Reshaping a nanobody against a BlaI/MecI/CopY family regulator

The target was a BlaI/MecI/CopY family transcriptional regulator from Eubacteriales, possibly a single domain of it. The site lay across a helical surface and the strands beside it.

Target sequence: MLKKTITPIEKKVMMSIWCTDHPMALAELVQTVNNRYGTDWKPQTISTYLAKLVVKKYLRFERAGRVFLYYPEVTQEEFTIHELKDFFEYYDTFNGEDFLNALQESGKLTPEDLAEIKQFLDSSEK

Starting nanobody: QVQLQESGGGLVQPGGSLRLSCAASGTIIEDNLMGWYRQAPGKERELVASIIGEEGTIYAESVEGRFTISRDNVKNTLYLQMNSLKPEDTAMYYCRDEVYESWGQGTQVTVSS

In silico complex, binder last:
Amino acid sequence: MLKKTITPIEKKVMMSIWCTDHPMALAELVQTVNNRYGTDWKPQTISTYLAKLVVKKYLRFERAGRVFLYYPEVTQEEFTIHELKDFFEYYDTFNGEDFLNALQESGKLTPEDLAEIKQFLDSSEK
Amino acid sequence: QVQLQESGGGLVQPGGSLRLSCAASGTIIEDNLMGWYRQAPGKERELVASIIGEEGTIYAESVEGRFTISRDNVKNTLYLQMNSLKPEDTAMYYCRDEVYESWGQGTQVTVSS
Repeated sequence: MLKKTITPIEKKVMMSIWCTDHPMALAELVQTVNNRYGTDWKPQTISTYLAKLVVKKYLRFERAGRVFLYYPEVTQEEFTIHELKDFFEYYDTFNGEDFLNALQESGKLTPEDLAEIKQFLDSSEK
Repeated sequence: QVQLQESGGGLVQPGGSLRLSCAASGTIIEDNLMGWYRQAPGKERELVASIIGEEGTIYAESVEGRFTISRDNVKNTLYLQMNSLKPEDTAMYYCRDEVYESWGQGTQVTVSS
């Protein structure tokens, strides 16, 4: 269960961590975030967001040799589920057809993704 | 330039307490990963405690339960409260800003009967 919402910039930091296959120290994190998002943020700036993410229990840090490494405490899947639940709680007039239309209009789904969703829904009916 | 100045060391008997301070300038330590290290004669410098934000703390096993790291963001000062001191805690104690990789000059703590 996620304890607190995070800001758009904090999401960029988390996405950089989730998409990297190893825990990172501050120097590598700064480079990874800047490369991923085309920014020029300084170490102090990234440290500020790391501190907030530790307080919000999205990250922990550990000493490894001479460096400190940051580890996710929340998986990307867990976060995605939370974001979707949070979205639905704000909109009481939810319509499943409207939801699927919005997904299709988002441009994020391939035709294959949409077909799989439709088949899943059909197979779930009696 | 980042400058760190430790104070509060001294001679204390076993079981006593001390509070170390690290006044910082040239940086705002509020959201930096900060640490206290110590170096006993003939040994390598070792991490004692680290803090990031208000709740992100790590302690060496040898000091857990006895030492508390904290900071005062208004004074821009890092603290180490040391209770139940033992002769093994005798060392030069250093403050470090891990973002800027800056060290203080150190303050001596001596625990002796």

Every structure here is a prediction, and each effect reflects a computed assessment of the interface rather than a measurement. Residues are numbered sequentially along each chain, not by an antibody scheme.

At the outset, the nanobody's CDR1 ran along the target's helical Gln44, Ser47, Thr48 and Ala51 and reached its strand residues Phe61 and Phe68. CDR2 covered the hydrophobic patch around target Phe61, CDR3 met target Leu26, Pro43, Gln44 and Phe68, and the framework's Tyr37 and Leu47 lay against target Arg63. Each round applied one or more swaps to the best design so far, the template.

The first round, Ile28Thr + Asp31Phe, ranked better and became the template. Both binder positions kept their backbone hydrogen bonds, 28 to target Gln44 and 31 to target Ser47. Like the aspartate, the new ring rested on target Thr48 and Ala51, but it also reached Lys52. Broader nonpolar coverage of the helix may explain the gain, although the two swaps were not separated.

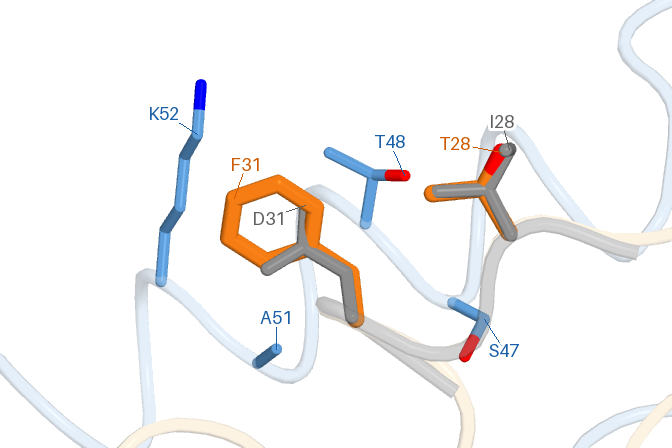
Asp31Phe and Ile28Thr with target Ser47, Thr48, Ala51 and Lys52, showing old side chains in gray, new ones in orange and target residues in blue. Dashes in these pictures mark polar contacts in a single prediction; some don't hold up in repeat predictions, and the text doesn't count them.

Thr28Lys + Glu98Thr ranked far worse. In the template, binder Thr28 bonded through the backbone to target Gln44, and binder Glu98 leaned on target Phe68. The variant could not be placed reliably, so there were no new contacts to show which swap mattered.

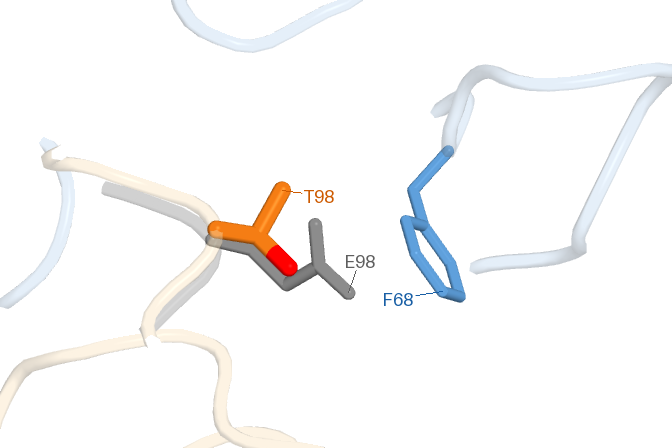
Glu98Thr beside target Phe68, overlaid on the earlier pose.

Asn32Leu + Gly53Met + Gly56Val was expected to reduce affinity sharply, and gave no dependable binding geometry. Leucine cannot reproduce an amide's hydrogen bonding to target Gln44. The binder's glycines had grazed the target, 53 at Ala51 and Val55 and 56 at Val54 and Phe61, so side chains there may also have crowded the interface or strained CDR2.

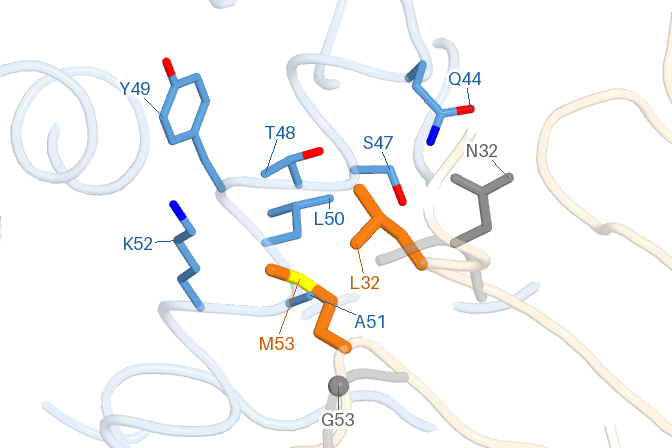
Gly53Met and Asn32Leu on the earlier pose, with target Gln44 and Ser47 through Lys52.

Glu98Asp, tried alone, ranked far below the template and left the pose uncertain. Aspartate keeps the charge but is one methylene shorter, which suggests that this template depended on the glutamate's reach toward target Phe68.

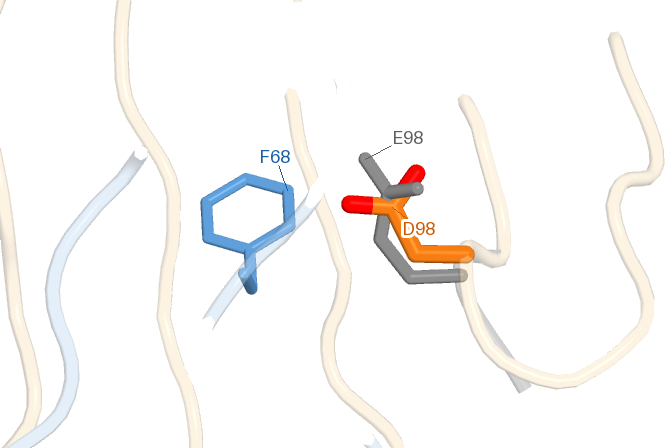
Glu98Asp near target Phe68, superimposed on the earlier pose.

The fifth round, Phe31Asp + Leu33Met, also ranked far worse, with no trustworthy complex. It took the ring off target Thr48, Ala51 and Lys52, and put a more flexible chain where the binder's leucine had met target Phe61 and Phe68. Either change could have loosened the fit.

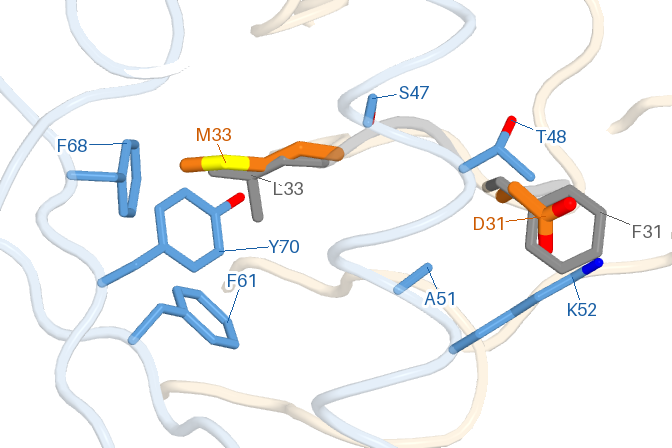
Leu33Met and Phe31Asp on the earlier pose, with target residues including Thr48, Ala51, Phe61 and Phe68.

Ile52Leu + Glu55Lys + Glu98Asp was expected to enhance affinity, and all three swaps entered the template. Binder Leu52 kept the isoleucine's contacts with target Ala51, Phe61 and Tyr70 but let go of Val54. Binder position 55 lost its salt bridge to target Lys57 and found no stable partner, while Asp98 only brushed target Phe68. Elsewhere, binder Val99 gained contact with target Gln44. These changes, mostly losses, do not readily explain the improvement. They did show that Glu98Asp, so costly alone, could be accommodated in different company.

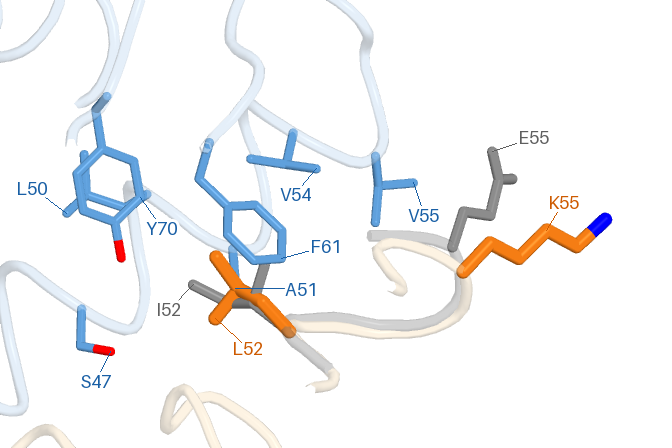
Ile52Leu and Glu55Lys with target residues including Ala51, Val54, Phe61 and Tyr70.

Against this new template, Phe31Asp + Asn32Ser ranked far worse and had no convincing placement. A small charged group again replaced the ring on the target helix, and serine may have been too short to preserve the asparagine's hydrogen bond to target Gln44.

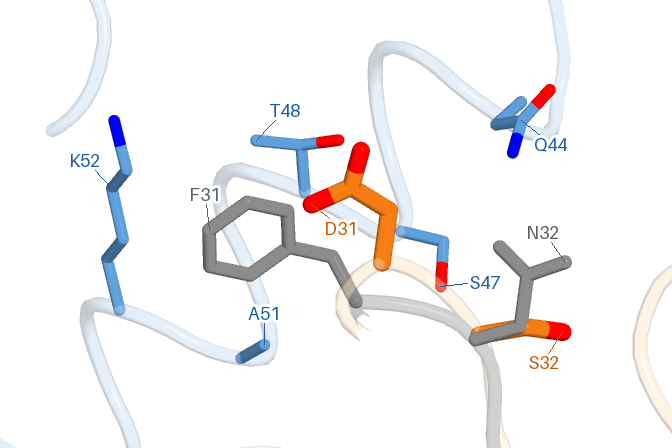
Phe31Asp and Asn32Ser set onto the earlier pose, with target Gln44, Ser47, Thr48, Ala51 and Lys52.

With Phe31Lys + Leu52Arg, predicted affinity fell steeply and the pose became unreliable. Both outgoing side chains had covered target Ala51, and the leucine also met target Phe61 and Tyr70. Positive charges probably suited this largely nonpolar surface poorly, particularly with the target's Lys52 nearby.

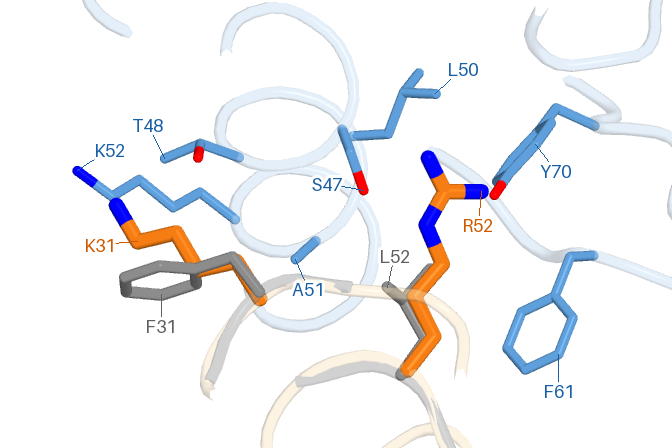
Leu52Arg and Phe31Lys on the earlier pose, with target residues including Ala51, Lys52, Phe61 and Tyr70.

The ninth round, Phe31Val alone, ranked far worse. No clear pose emerged, but this single swap showed that hydrophobicity was not enough at binder position 31. A short, branched valine presumably could not span target Thr48, Ala51 and Lys52 as the phenyl ring had.

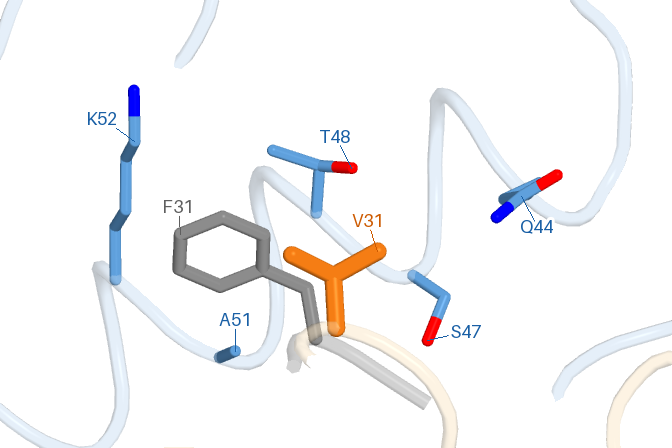
Phe31Val with target Gln44, Ser47, Thr48, Ala51 and Lys52.

Tyr100Arg was expected to reduce affinity greatly. The arginine still hydrogen bonded to target Gln44 but lacked the tyrosine's packing against it. The template's hydrogen bond from binder Thr27 to that glutamine also disappeared, as did the packing of binder Tyr37 against target Arg63. The flat ring may therefore have helped seat the whole nanobody.

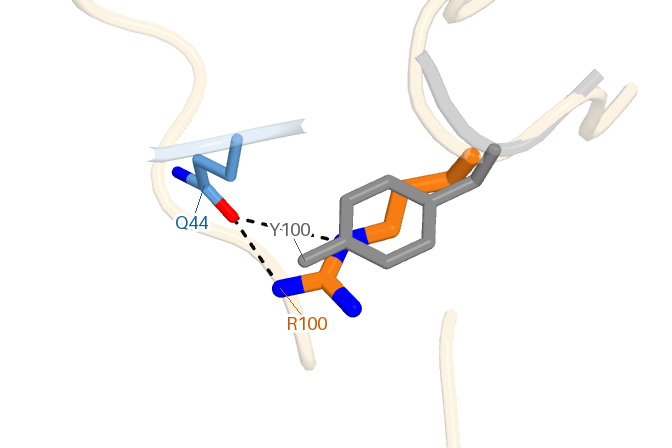
Tyr100Arg next to target Gln44.

Thr27Trp + Val99Tyr ranked far worse, and its position on the target was unresolved. Binder Thr27 had hydrogen bonded to target Gln44, while binder Val99 nestled against target Leu26, Pro43 and Gln44. Large aromatics may not have fitted this corner, though neither was tried alone.

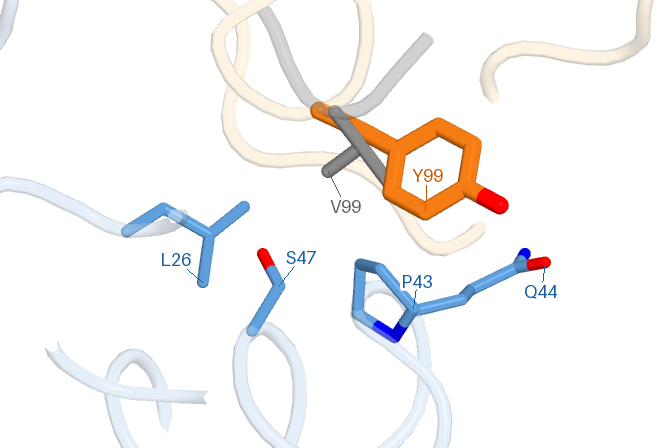
Val99Tyr with target Leu26, Pro43, Gln44 and Ser47.

Next came Thr28Ala + Leu33Met + Glu54Trp, which ranked far below the template and produced no credible pose. Alanine could in principle keep the backbone bond to target Gln44. The likelier causes were methionine's altered fit against target Phe61 and Phe68, or tryptophan's bulk where the glutamate had only skimmed target Val55.

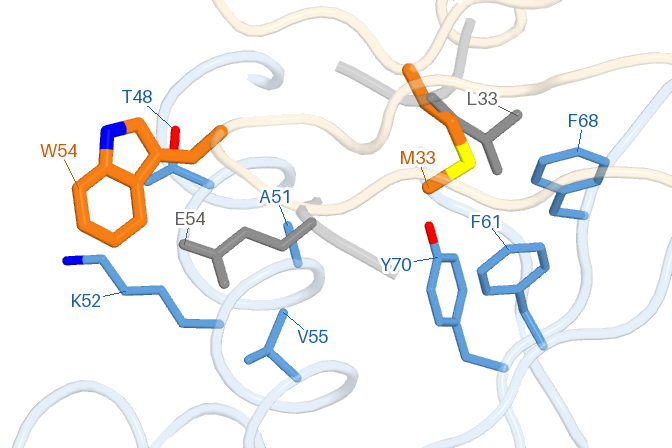
Leu33Met and Glu54Trp with target residues including Val55, Phe61, Phe68 and Tyr70.

Ser50Lys + Gly56Tyr was likewise expected to reduce affinity by a wide margin. Binder Ser50 had sat against target Phe68, and binder Gly56 just reached target Val54 and Phe61. Crowding by the much larger replacements is plausible, but there was no reliable structure to confirm it.

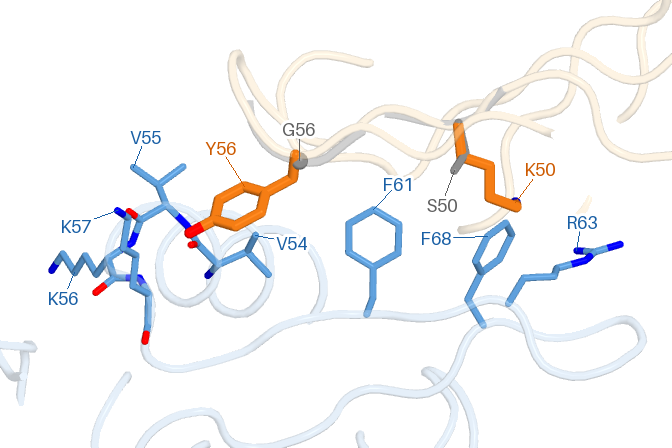
Ser50Lys and Gly56Tyr overlaid on the earlier pose, with target residues including Val54, Phe61, Arg63 and Phe68.

The fourteenth round, Thr57Phe, ranked better and was carried forward. Old and new residues alike made only glancing contact with target Phe61, so direct packing does not account for the gain. Over in CDR1, binder Asn32 now lay against target Gln44 as well as hydrogen bonding to it, hinting at a subtle shift in how the nanobody sat.

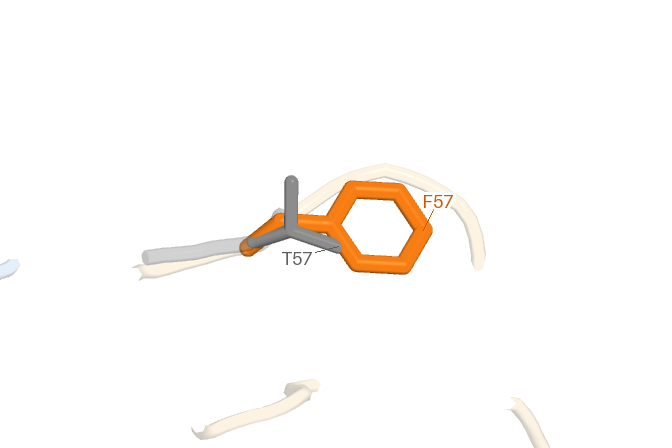
Thr57Phe, with no target residue near enough to be drawn.

Leu33Ile + Glu54Gln ranked far worse than the updated template and could not be positioned with confidence. Isoleucine branches closer to the backbone than leucine, which may have spoiled the fit against target Phe61 and Phe68. Binder Glu54 had little contact with target Val55, but losing its charge could also have contributed.

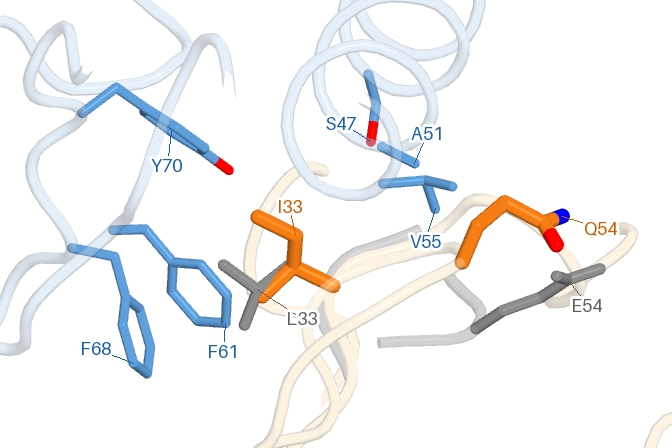
Leu33Ile and Glu54Gln on the earlier pose, with target residues including Val55, Phe61 and Phe68.

For Phe31Trp + Phe57Leu + Asp98Glu, the expectation was a large drop in affinity. Tryptophan still covered target Thr48, Ala51 and Lys52 but lost the backbone hydrogen bond to target Ser47. Binder Leu57 remained marginal to target Phe61. Packing returned between binder Glu98 and target Phe68 and between binder Leu52 and target Val54, yet vanished between binder Asn32 and target Gln44 and between binder Tyr37 and target Arg63. The larger ring may have displaced CDR1, although the round also removed the helpful Phe57.

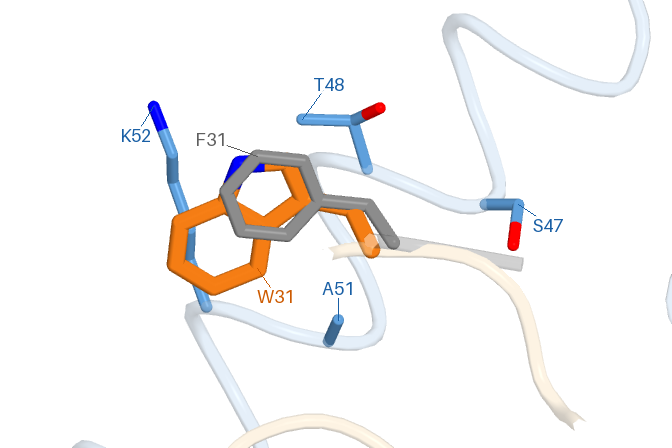
Phe31Trp with target Ser47, Thr48, Ala51 and Lys52.

Ile58Phe ranked worse. The isoleucine had lain across target Phe61, Glu62 and Phe68, whereas the phenylalanine kept Phe68 and exchanged the others for Arg63. The branched aliphatic chain seemed to match this stretch of strand better than a rigid ring.

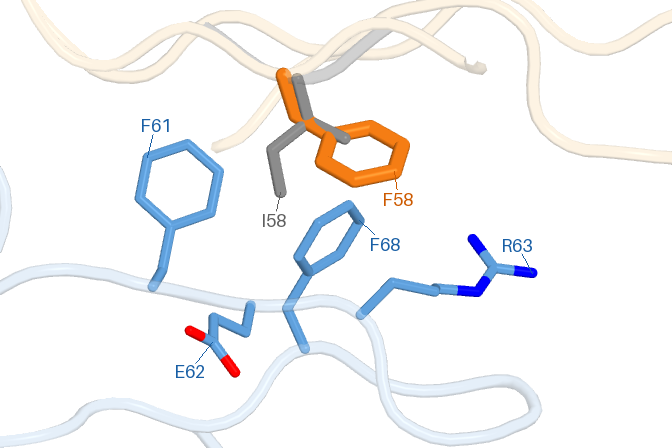
Ile58Phe with target Phe61, Glu62, Arg63 and Phe68.

Thr28Arg + Asn32Leu was expected to reduce affinity substantially. Both binder positions lost their hydrogen bonds to target Gln44: the arginine scarcely reached it, and the leucine offered only packing. Binder Val99 also slipped off that glutamine, and closer contact between binder Asp98 and target Phe68 did not compensate. The glutamine apparently needed polar partners as well as cover.

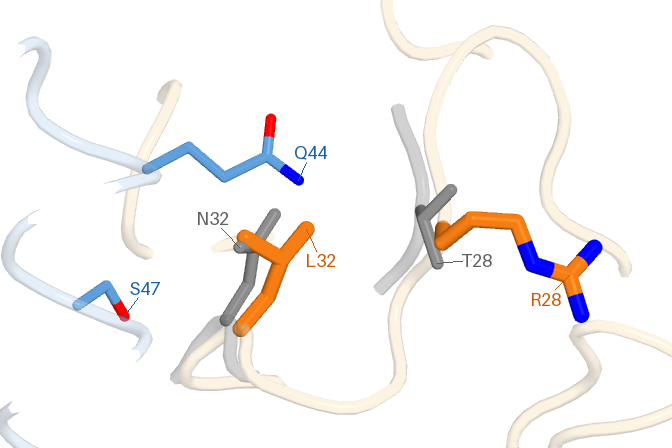
Asn32Leu and Thr28Arg with target Gln44 and Ser47.

Leu52Phe ranked far worse. The ring kept the contacts with target Ala51, Phe61 and Tyr70 and even added Leu50 and Val54. However, target Gln44 lost its hydrogen bond from binder Thr27 and its packing with binder Asn32 and Tyr100. Extra bulk under CDR2 may have tilted the nanobody, gaining local contact at the expense of the other loops.

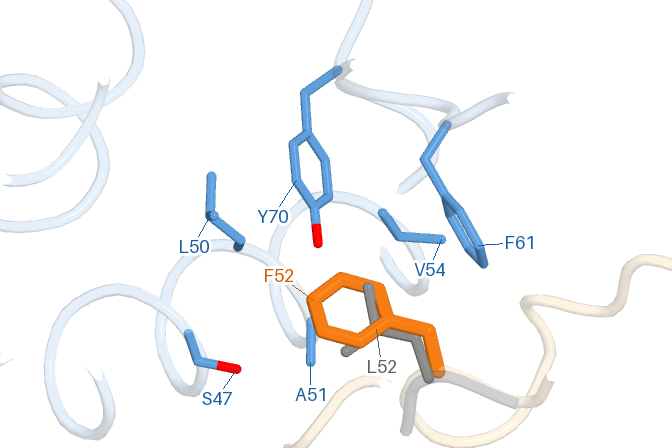
Leu52Phe with target Ser47, Leu50, Ala51, Val54, Phe61 and Tyr70.

The best design overall was the template from the fourteenth round, carrying Ile28Thr + Asp31Phe + Ile52Leu + Glu55Lys + Thr57Phe + Glu98Asp. It ranked far better than the starting nanobody, and its interface was predicted with confidence.

Final sequence: QVQLQESGGGLVQPGGSLRLSCAASGTTIEFNLMGWYRQAPGKERELVASILGEKGFIYAESVEGRFTISRDNVKNTLYLQMNSLKPEDTAMYYCRDDVYESWGQGTQVTVSS

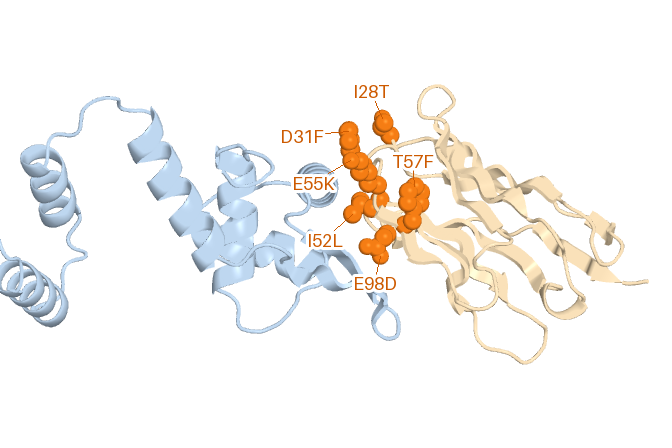
The whole final complex, with the target in pale blue, the binder in pale orange and side chains that differ from the start as orange spheres.

For this target, the predictions favor a binder that surrounds Gln44 while fitting closely over the neighboring nonpolar surface. Binder Thr27, Asn32, Tyr100 and the backbone contact at 28 supplied hydrogen bonds to that glutamine, with a compact Val99 alongside. On the helix, phenylalanine is favored at binder position 31. Over target Phe61 and Phe68, the preference is for medium aliphatic side chains, namely binder Leu33, Leu52 and Ile58, beside a small Ser50, although 33 and 50 were changed only in combinations. Binder Phe57 seemed to help indirectly, and framework Tyr37 and Leu47 met target Arg63 but were never varied.

The predictions argue against valine at binder position 31, phenylalanine at 52 or 58, and arginine at 100. Less directly, the combined swaps discourage charge at 31 or 52, loss of the amide at 32, and added bulk at 27, 50, 53, 56 or 99. Above all, they disfavor extra packing that comes at the cost of the network around target Gln44.